The target is a DUF4825 domain-containing protein from Bacillales.

Target sequence: MKRITIRIISLLSLMMLLTSCSQSAESKTDLFQYKNSYVGDNSTVGNIVNELTYNNELNQISLETKKEPYGIILEYKDIDTNSIDKEMKETVITNSTFLFALIKNVDWITFKFPDKEFSVTREKIQEWYNNKLDGFENEQDLKKLIQEHLKSEETVSEFFNQ

Starting minibinder: NIIIYLLIIIIILLSMIKDPEKARKLARKIILRFSIRKDDDDEEEREEFRREVARLAIREVKKAIEEQ

In silico complex, binder last:
């Protein structure tokens, strides 16, 4: 690893110490300002992900854009000690729904938790929503769609059993 | 190396925020932006992105300081 990379990692580690006991403050920004973005736009993807569920537990974002199909890998830290399977599944559905609704050319998203990994394709989640994902213009309407699906345990189970 | 100086400035500015919860939230967002990796970026593109994130972070933390 190069000396510059080591120095950056060291300084970022110091900043992480400042976040040791964090509590999120809400954002007033509607995420749909980022609608029709592209996965190759690192800054815009970063802005979106910073407003998603469990962003405080994200450790790494990887954009896989060398060749199609394009994807995003979200690596989460520090949830390996408890059985929060329901929250992981809801996070996967919620965050993939927003990412696919906002970013035009991403085809898959992989969620890496310490003990589990989930992969979601655009085709799979669009089929699960009966192809209703493309028509949204604001965050509140998309949240309503998500909540309507999350409240049914059977519907959530069907998503992950495909 | 300009990025190292920018990071030091960010740390100093974050320490000037009186509300520790606001400082932690800003620091967490900054760290997450720096974490982004794109597999087809070359070293020059990665360096420019780091500078972009650092400049944005300085503006956001300075704004937070001014609002307090």
């Amino acid at each position: 690893m190069k000396r510059i990379t080591i120095r950056i990692i060291s300084l970022l580690s110091l900043m992480m110490l400042l976040t040791s006991c964090s509590q999120s403050a809400e954002s007033k920004t509607d995420l749909f300002q980022y609608k029709n973005s592209y996965v190759g736009d690192n800054s815009t993807v970063g802005n979106i992900v910073n407003e998603l569920t469990y962003n405080n537990e994200l450790n790494q974002i990887s954009l896989e854009t060398k060749k199609e199909p394009y994807g995003i890998i979200l690596e989460y830290k520090d949830i390996d000690t408890n059985s929060i399977d329901k929250e992981m599944k809801e996070t996967v559905i919620t965050n993939s729904t927003f990412l696919f609704a906002l970013i035009k050319n991403v085809d898959w998203i992989t969620f890496k938790f310490p003990d589990k990994e989930f992969s979601v394709t655009r085709e799979k989640i669009q089929e699960w929503y009966n192809n209703k994902l493309d028509g949204f213009e604001n965050e509140q309407d998309l949240k309503k769609l998500i909540q309507e699906h999350l409240k049914s345990e059977e519907t959530v189970s069907e998503f992950f059993n495909q | 190396n300009i990025i190292i100086y920018l990071l030091i400035i960010i740390i100093i500015l974050l320490s000037m925020i009186k509300d520790p919860e606001k400082a932690r939230k800003l620091a967490r967002k900054i760290i997450l932006r720096f974490s982004i990796r794109k597999d087809d970026d070359d070293e020059e593109e990665r360096e420019e992105f780091r500078r972009e994130v650092a400049r944005l972070a300085i503006r956001e933390v300075k704004k937070a300081i001014e609002e307090q």

All structures and binding effects here are model predictions, and experiments might show something different.

## Binder positions 32 and 36

With Leu32→Ile and Ile36→Val, predicted affinity rises, and the mutant becomes the working design. In the binder's second helix, Leu32 packs against target Leu58 and Ile61, whereas Ile32 keeps Leu58 and reaches Asn50 and Asn55. Val36, in the binder's strand, retains the packing on target Asn42, Ile61 and Leu63. Either hydrophobic swap could be improving the fit.

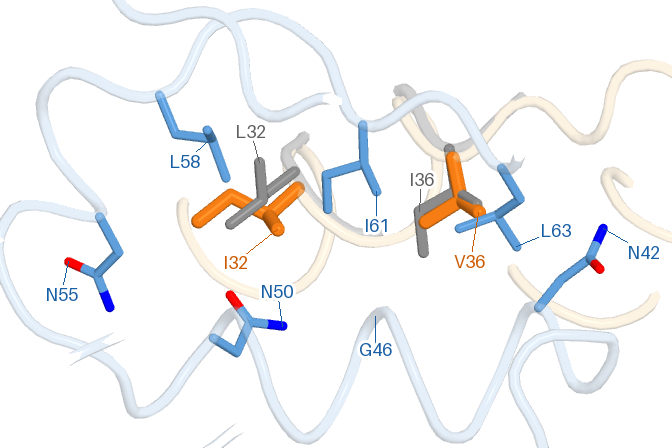
Leu32→Ile and Ile36→Val (old side chains gray, new orange) with target Asn42, Asn50, Leu58 and Ile61 (blue). Dashes in these pictures mark polar contacts in a single prediction; some don't hold up in repeat predictions, and the text doesn't count them.

## Binder positions 36 and 50

Val36→Ile with Arg50→Tyr is expected to give a much weaker binder. Ile36 meets the same target residues as valine, and position 50, in the third helix, makes no steady contact either way. Binder Ile32 trades target Asn55 for Ile61, while binder Lys38 loses packing on target Gly40. The extra methyl group may crowd the strand, though Tyr50 could also be responsible.

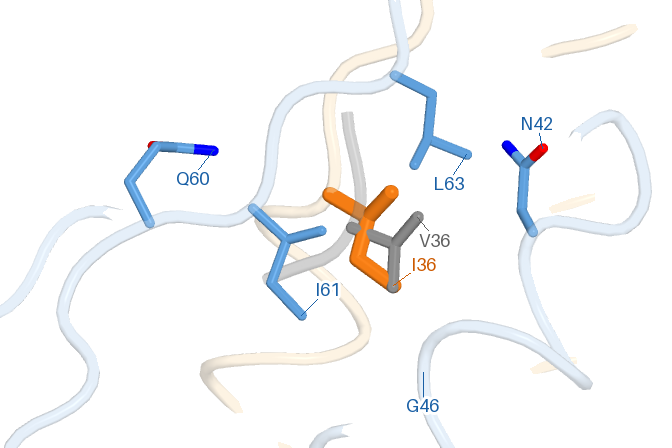
Val36→Ile with target Asn42, Ile61 and Leu63.

## Binder positions 25 and 43

Lys25→Ser and Glu43→Pro lower predicted affinity. Neither original residue holds the target steadily, and Ser25 only grazes target Ala25. Elsewhere, binder Asp41 loses its hydrogen bond to target Asn42. Proline may disturb the binder's third helix, but the contacts leave the cause unclear.

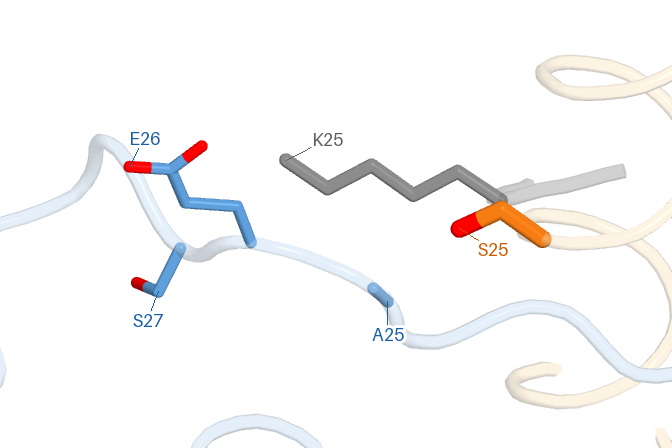
Lys25→Ser with target Ala25, Glu26 and Ser27.

## Binder positions 34 and 39

For Phe34→Asn with Asp39→Met, predicted binding is sharply reduced, and no reliable pose emerges. Phe34 has no steady target contact. Asp39, in the loop after the binder's strand, hydrogen-bonds to target Thr65 and the Lys66 backbone, despite the like charge of target Glu64 nearby. Methionine cannot replace those side-chain bonds, which plausibly explains the loss.

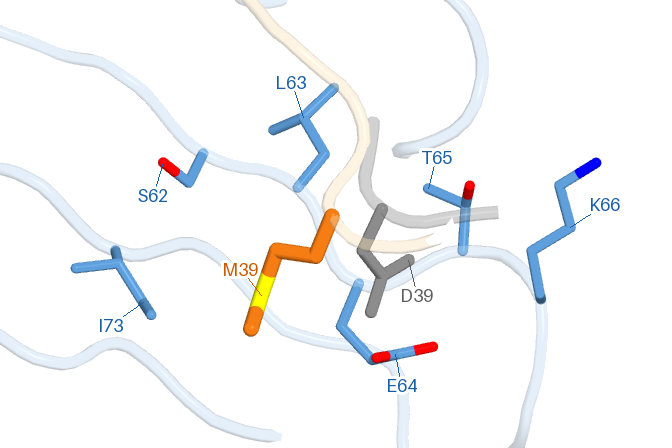
Asp39→Met with target Glu64, Thr65 and Lys66.

## Binder positions 37 and 38

Predicted affinity falls steeply with Arg37→Pro and Lys38→Arg, and the binder's placement becomes uncertain. Arg37 pairs backbone to backbone with target Ile61 and Leu63, while Lys38 hydrogen-bonds to the target's Gly40 backbone. Proline lacks the amide hydrogen needed for such strand pairing, making it the likelier cause.

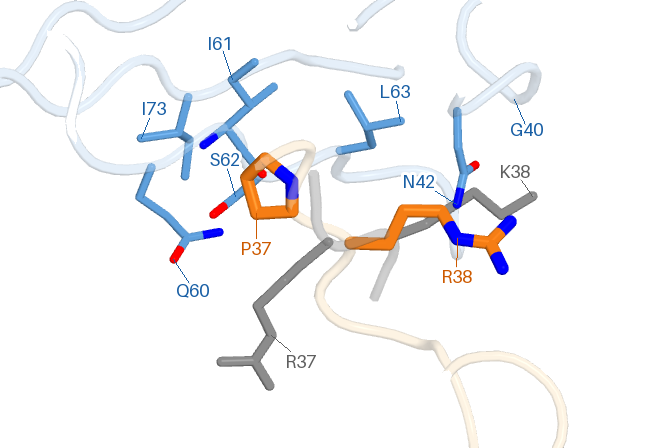
Arg37→Pro and Lys38→Arg, laid onto the earlier pose, with target Gly40, Ile61 and Leu63.

## Binder positions 21 and 50

The Glu21→Ser, Arg50→Ile mutant is expected to be a weaker binder. Neither helical position contacts the target steadily, before or after. Binder Ile32 loses its packing on target Asn55, but the contacts do not show why.

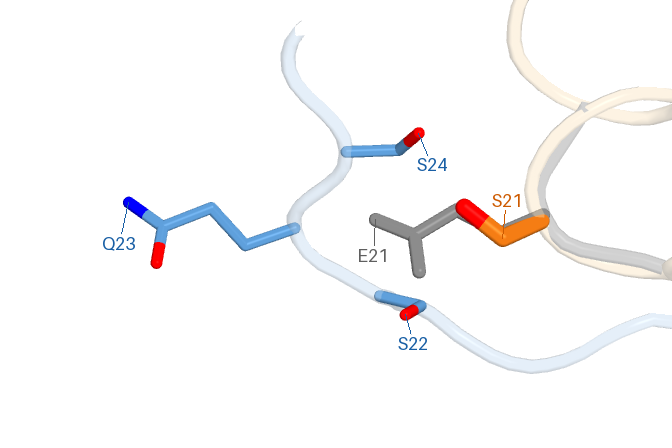
Glu21→Ser, with the old binder laid onto the new pose, near target Ser22, Gln23 and Ser24.

## Binder positions 36 and 52

Combining Val36→Ala and Glu52→Arg makes predicted affinity far lower and leaves no dependable pose. Alanine is probably too small to fill valine's place against target Asn42, Ile61 and Leu63. Replacing Glu52, in the third helix, also puts its hydrogen bond to target Ser43 at risk.

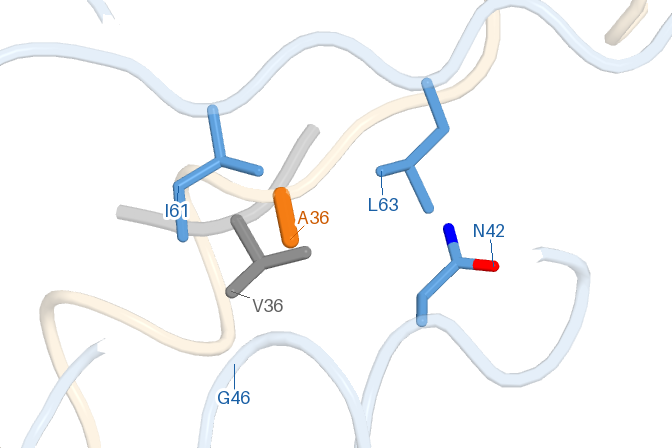
Val36→Ala with target Asn42, Ile61 and Leu63.

## Binder positions 24 and 47

Arg24→Gln and Glu47→Met leave predicted binding essentially unchanged, so the working design stays. Neither original helical residue has a steady target contact. Gln24 now rests against target Met16 and Met47 brushes target Met1, with no apparent net benefit.

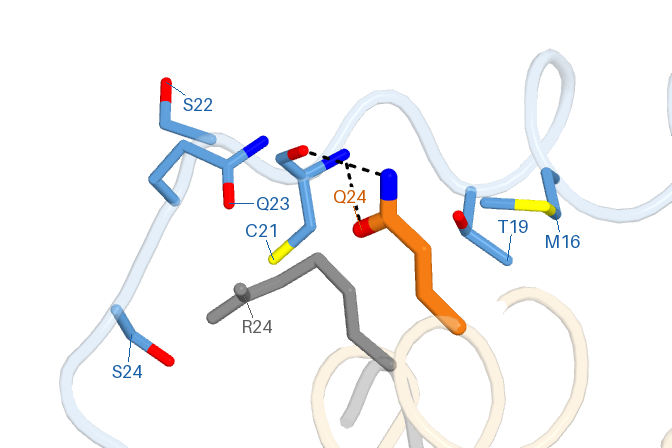
Arg24→Gln with target Met16, Thr19 and Cys21.

## Binder positions 31 and 49

Ile31→Arg and Phe49→Tyr improve predicted binding, and both are carried forward. Ile31, in the second helix, makes no steady contact, but Arg31 hydrogen-bonds to the backbone of target Asn55, Asn56 and Leu58. A long hydrogen-bond donor suits backbone carbonyls and may account for the gain. Tyr49, like phenylalanine, packs on target Asn42. The pose shifts: binder Ser35 pairs with the target's Ile61 backbone, and binder Lys29 loses its salt bridge to target Glu51.

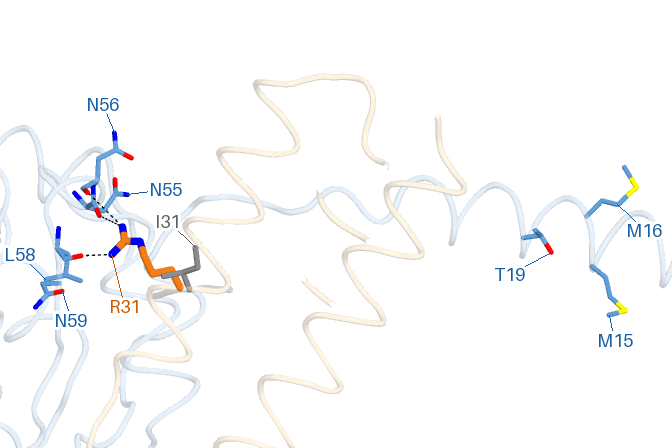
Ile31→Arg with target Asn55, Asn56 and Leu58.

## Binder positions 32 and 49

Predicted affinity is lower with Ile32→Val and Tyr49→Phe. The shorter Val32 keeps target Asn50 and Leu58 but loses Asn55, while Phe49 packs on target Asn42 and Ser43. The pose moves, restoring binder Lys29's salt bridge but breaking binder Arg31's bond to target Asn55. A looser hold around that asparagine may matter, as may the missing tyrosine hydroxyl.

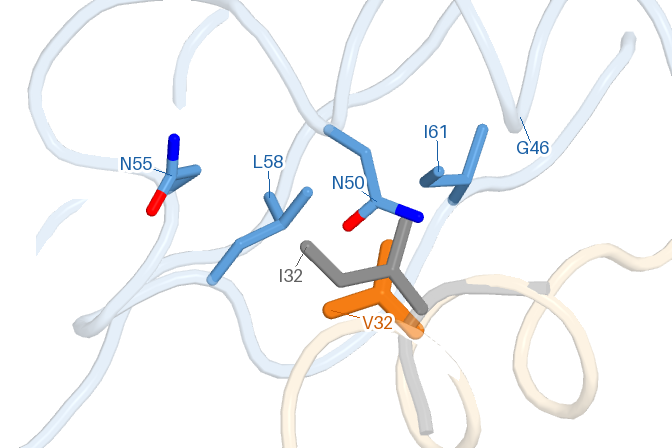
Ile32→Val with target Asn50, Asn55 and Leu58.

## Binder positions 33 and 40

Arg33→Glu together with Asp40→Trp greatly reduces predicted binding. Arg33, in the second helix, hydrogen-bonds to target Asn47, which Glu33 hardly reaches. In the loop, Trp40 keeps a hydrogen bond to target Thr65 and packs on Thr65 and Lys66, but binder Asp39 loses a bond to Thr65. The acid at 33 or the bulk at 40 may fit poorly.

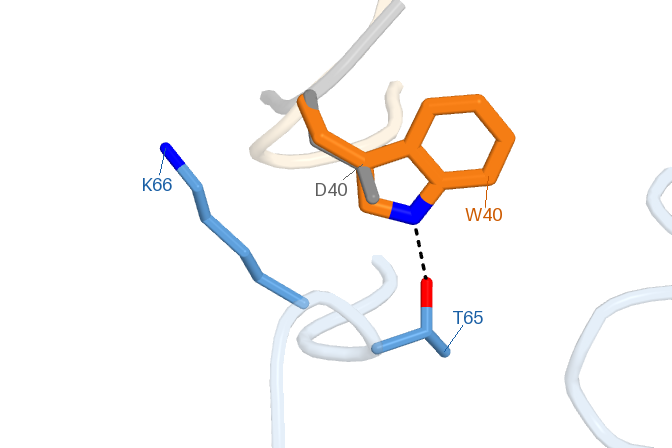
Asp40→Trp, with the old binder laid onto the new pose, beside target Thr65 and Lys66.

## Binder positions 33 and 52

Arg33→Leu with Glu52→Lys is expected to be a stronger binder and becomes the working design. Leu33 gives up the bond to target Asn47 and packs on Ser43 and Gly46 in a target helix. Glycine leaves room that a nonpolar side chain can cover, which may be the advantage. Glu52 has no steady contact by this stage, and Lys52 only skims target Ser43. As the pose shifts, binder Tyr49 also packs on that serine.

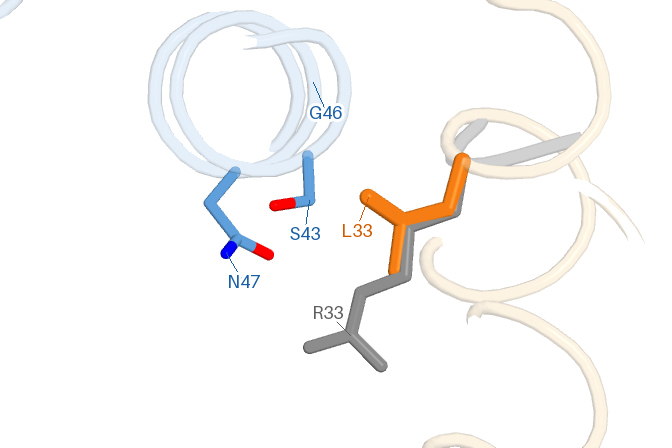
Arg33→Leu with target Ser43, Gly46 and Asn47.

## Binder positions 35 and 52

With Ser35→Asn and Lys52→Val, predicted affinity falls. Ser35 lightly touches the target strand, whereas Asn35 bonds through its backbone to target Gln60. Val52 has no steady contact. In the shifted pose, binder Arg28 and Arg31 lose hydrogen bonds to target Asn50 and Asn56 respectively, which may outweigh the new bond.

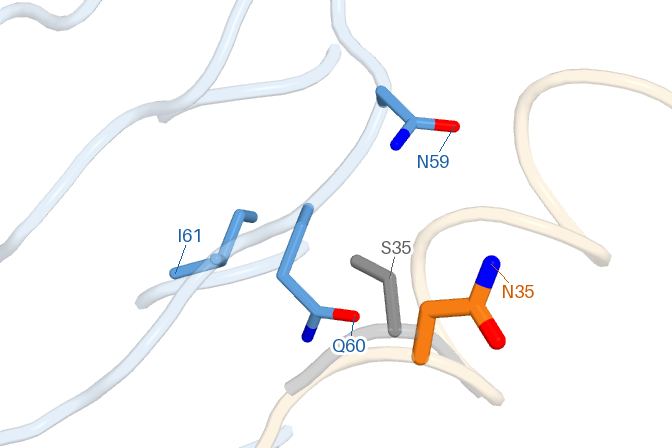
Ser35→Asn with target Asn59, Gln60 and Ile61.

## Binder positions 36 and 52 revisited

Predicted affinity is much lower for Val36→Leu with Lys52→Gly. Leu36 still packs on target Asn42, Ile61 and Leu63, and Gly52 makes no steady contact. The pose shifts, binder Arg28 and Arg31 again lose hydrogen bonds, and binder Ile32 leaves target Gly46. Leucine may be too large here, or glycine may loosen the third helix.

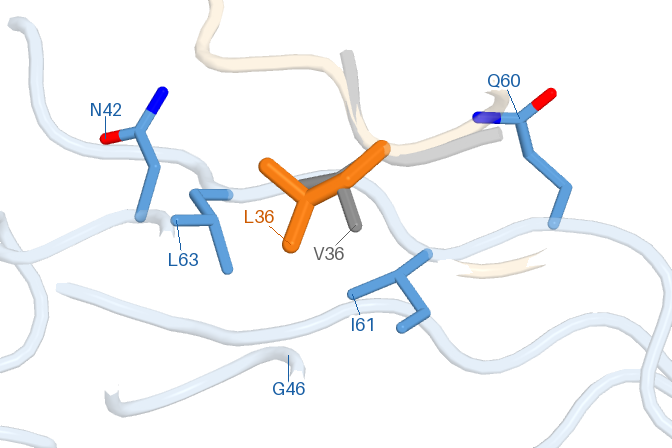
Val36→Leu, with the old binder laid onto the new pose, beside target Asn42, Ile61 and Leu63.

## Binder positions 41 and 49

The mutant carrying Asp41→Glu and Tyr49→Leu is expected to be a far weaker binder. Both acids at loop position 41 merely graze target Asn42, and Leu49 keeps tyrosine's partners, target Asn42 and Ser43, though the pose shifts. The contacts do not explain the drop; a flat ring may simply cover this patch better.

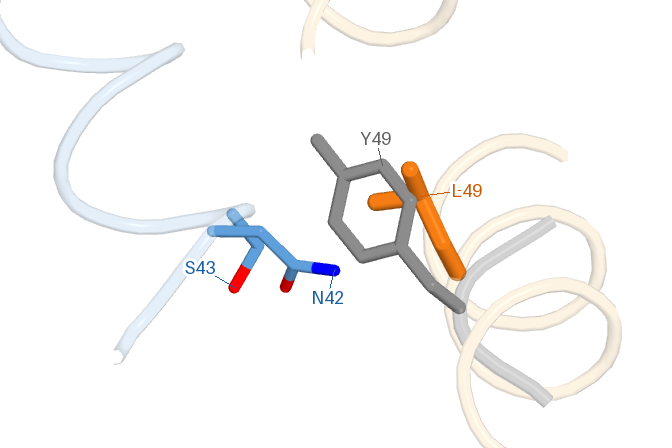
Tyr49→Leu, with the old binder laid onto the new pose, beside target Asn42 and Ser43.

## Binder positions 28 and 31

Arg28→Ser and Arg31→Ile cause predicted affinity to fall sharply. Arg28 hydrogen-bonds to target Asn50 and Asn56, and Arg31 to the backbone of Asn56 and Leu58. In the shifted pose, Ser28 scarcely reaches the target and Ile31 packs on target Met15 and Met16. That packing seems a poor substitute for the second helix's lost polar anchors.

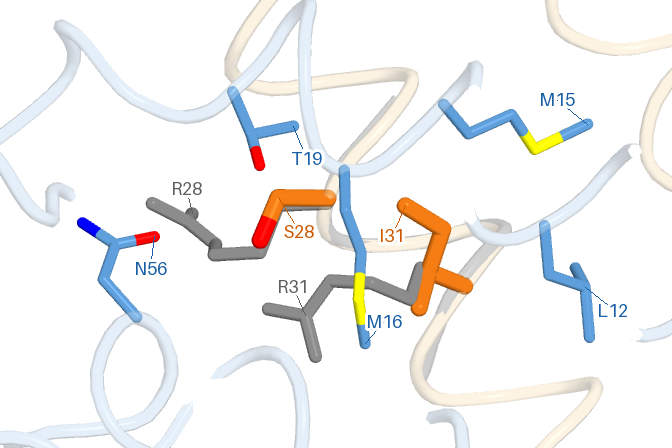
Arg28→Ser and Arg31→Ile, with the old binder laid onto the new pose, beside target Met15, Met16 and Asn56.

## Binder positions 24 and 32

After Arg24→Asp and Ile32→Phe, predicted binding is strongly reduced, with no trustworthy pose. In the working design, Arg24 now hydrogen-bonds to target Asn56, and Ile32 nestles among target Gly46, Asn50, Asn55 and Leu58. Aspartate may be too short to keep the bond, and phenylalanine too bulky for the space.

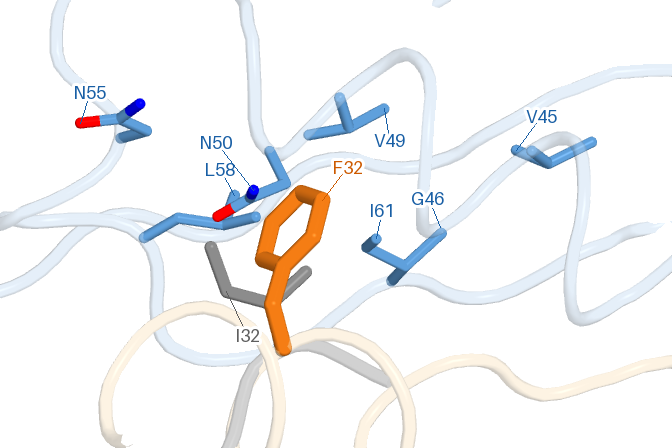
Ile32→Phe, laid onto the earlier pose, with target Gly46, Asn50, Asn55 and Leu58.

## What this target wants

The best design carries Ile31→Arg, Leu32→Ile, Arg33→Leu, Ile36→Val, Phe49→Tyr and Glu52→Lys. Its predicted affinity is far higher than the starting design's, and its interface is modelled with confidence.

Final sequence: NIIIYLLIIIIILLSMIKDPEKARKLARKIRILFSVRKDDDDEEEREEYRRKVARLAIREVKKAIEEQ

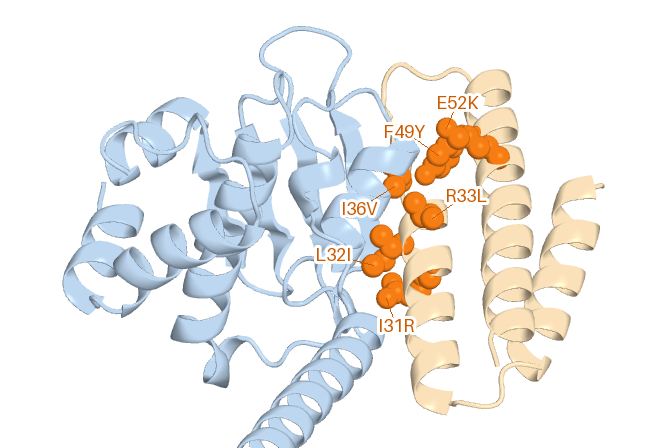
The final complex, with the target pale blue, the binder pale orange and changed side chains as orange spheres.

Mutations come in pairs throughout, so individual preferences are inferences. The predictions favor a binder strand whose backbone, at Arg37 and Asp39, pairs with target Ile61 and Leu63. Around it, binder Lys38 bonds to target Gly40, and binder Asp39 and Asp40 offer short polar side chains to target Thr65 and Lys66.

For packing, they favor closely sized hydrophobic residues on the binder: valine at 36 against target Asn42, Ile61 and Leu63, isoleucine at 32 between target Gly46 and Leu58, and leucine at 33 over target Ser43 and Gly46. An aromatic residue at 49, preferably tyrosine, covers target Asn42 and Ser43. Long hydrogen-bond donors, notably binder Arg28 and Arg31 with support from Arg24, engage target Asn50, Asn56 and the nearby backbone.

The predictions argue against proline in the binder's strand, resizing Val36 or Ile32, an acid at 33, bulky hydrophobic residues at 39 or 40, and removing the arginines at 28 and 31 together. Even binder positions with no steady target contact need care, since changing only those can lower predicted affinity.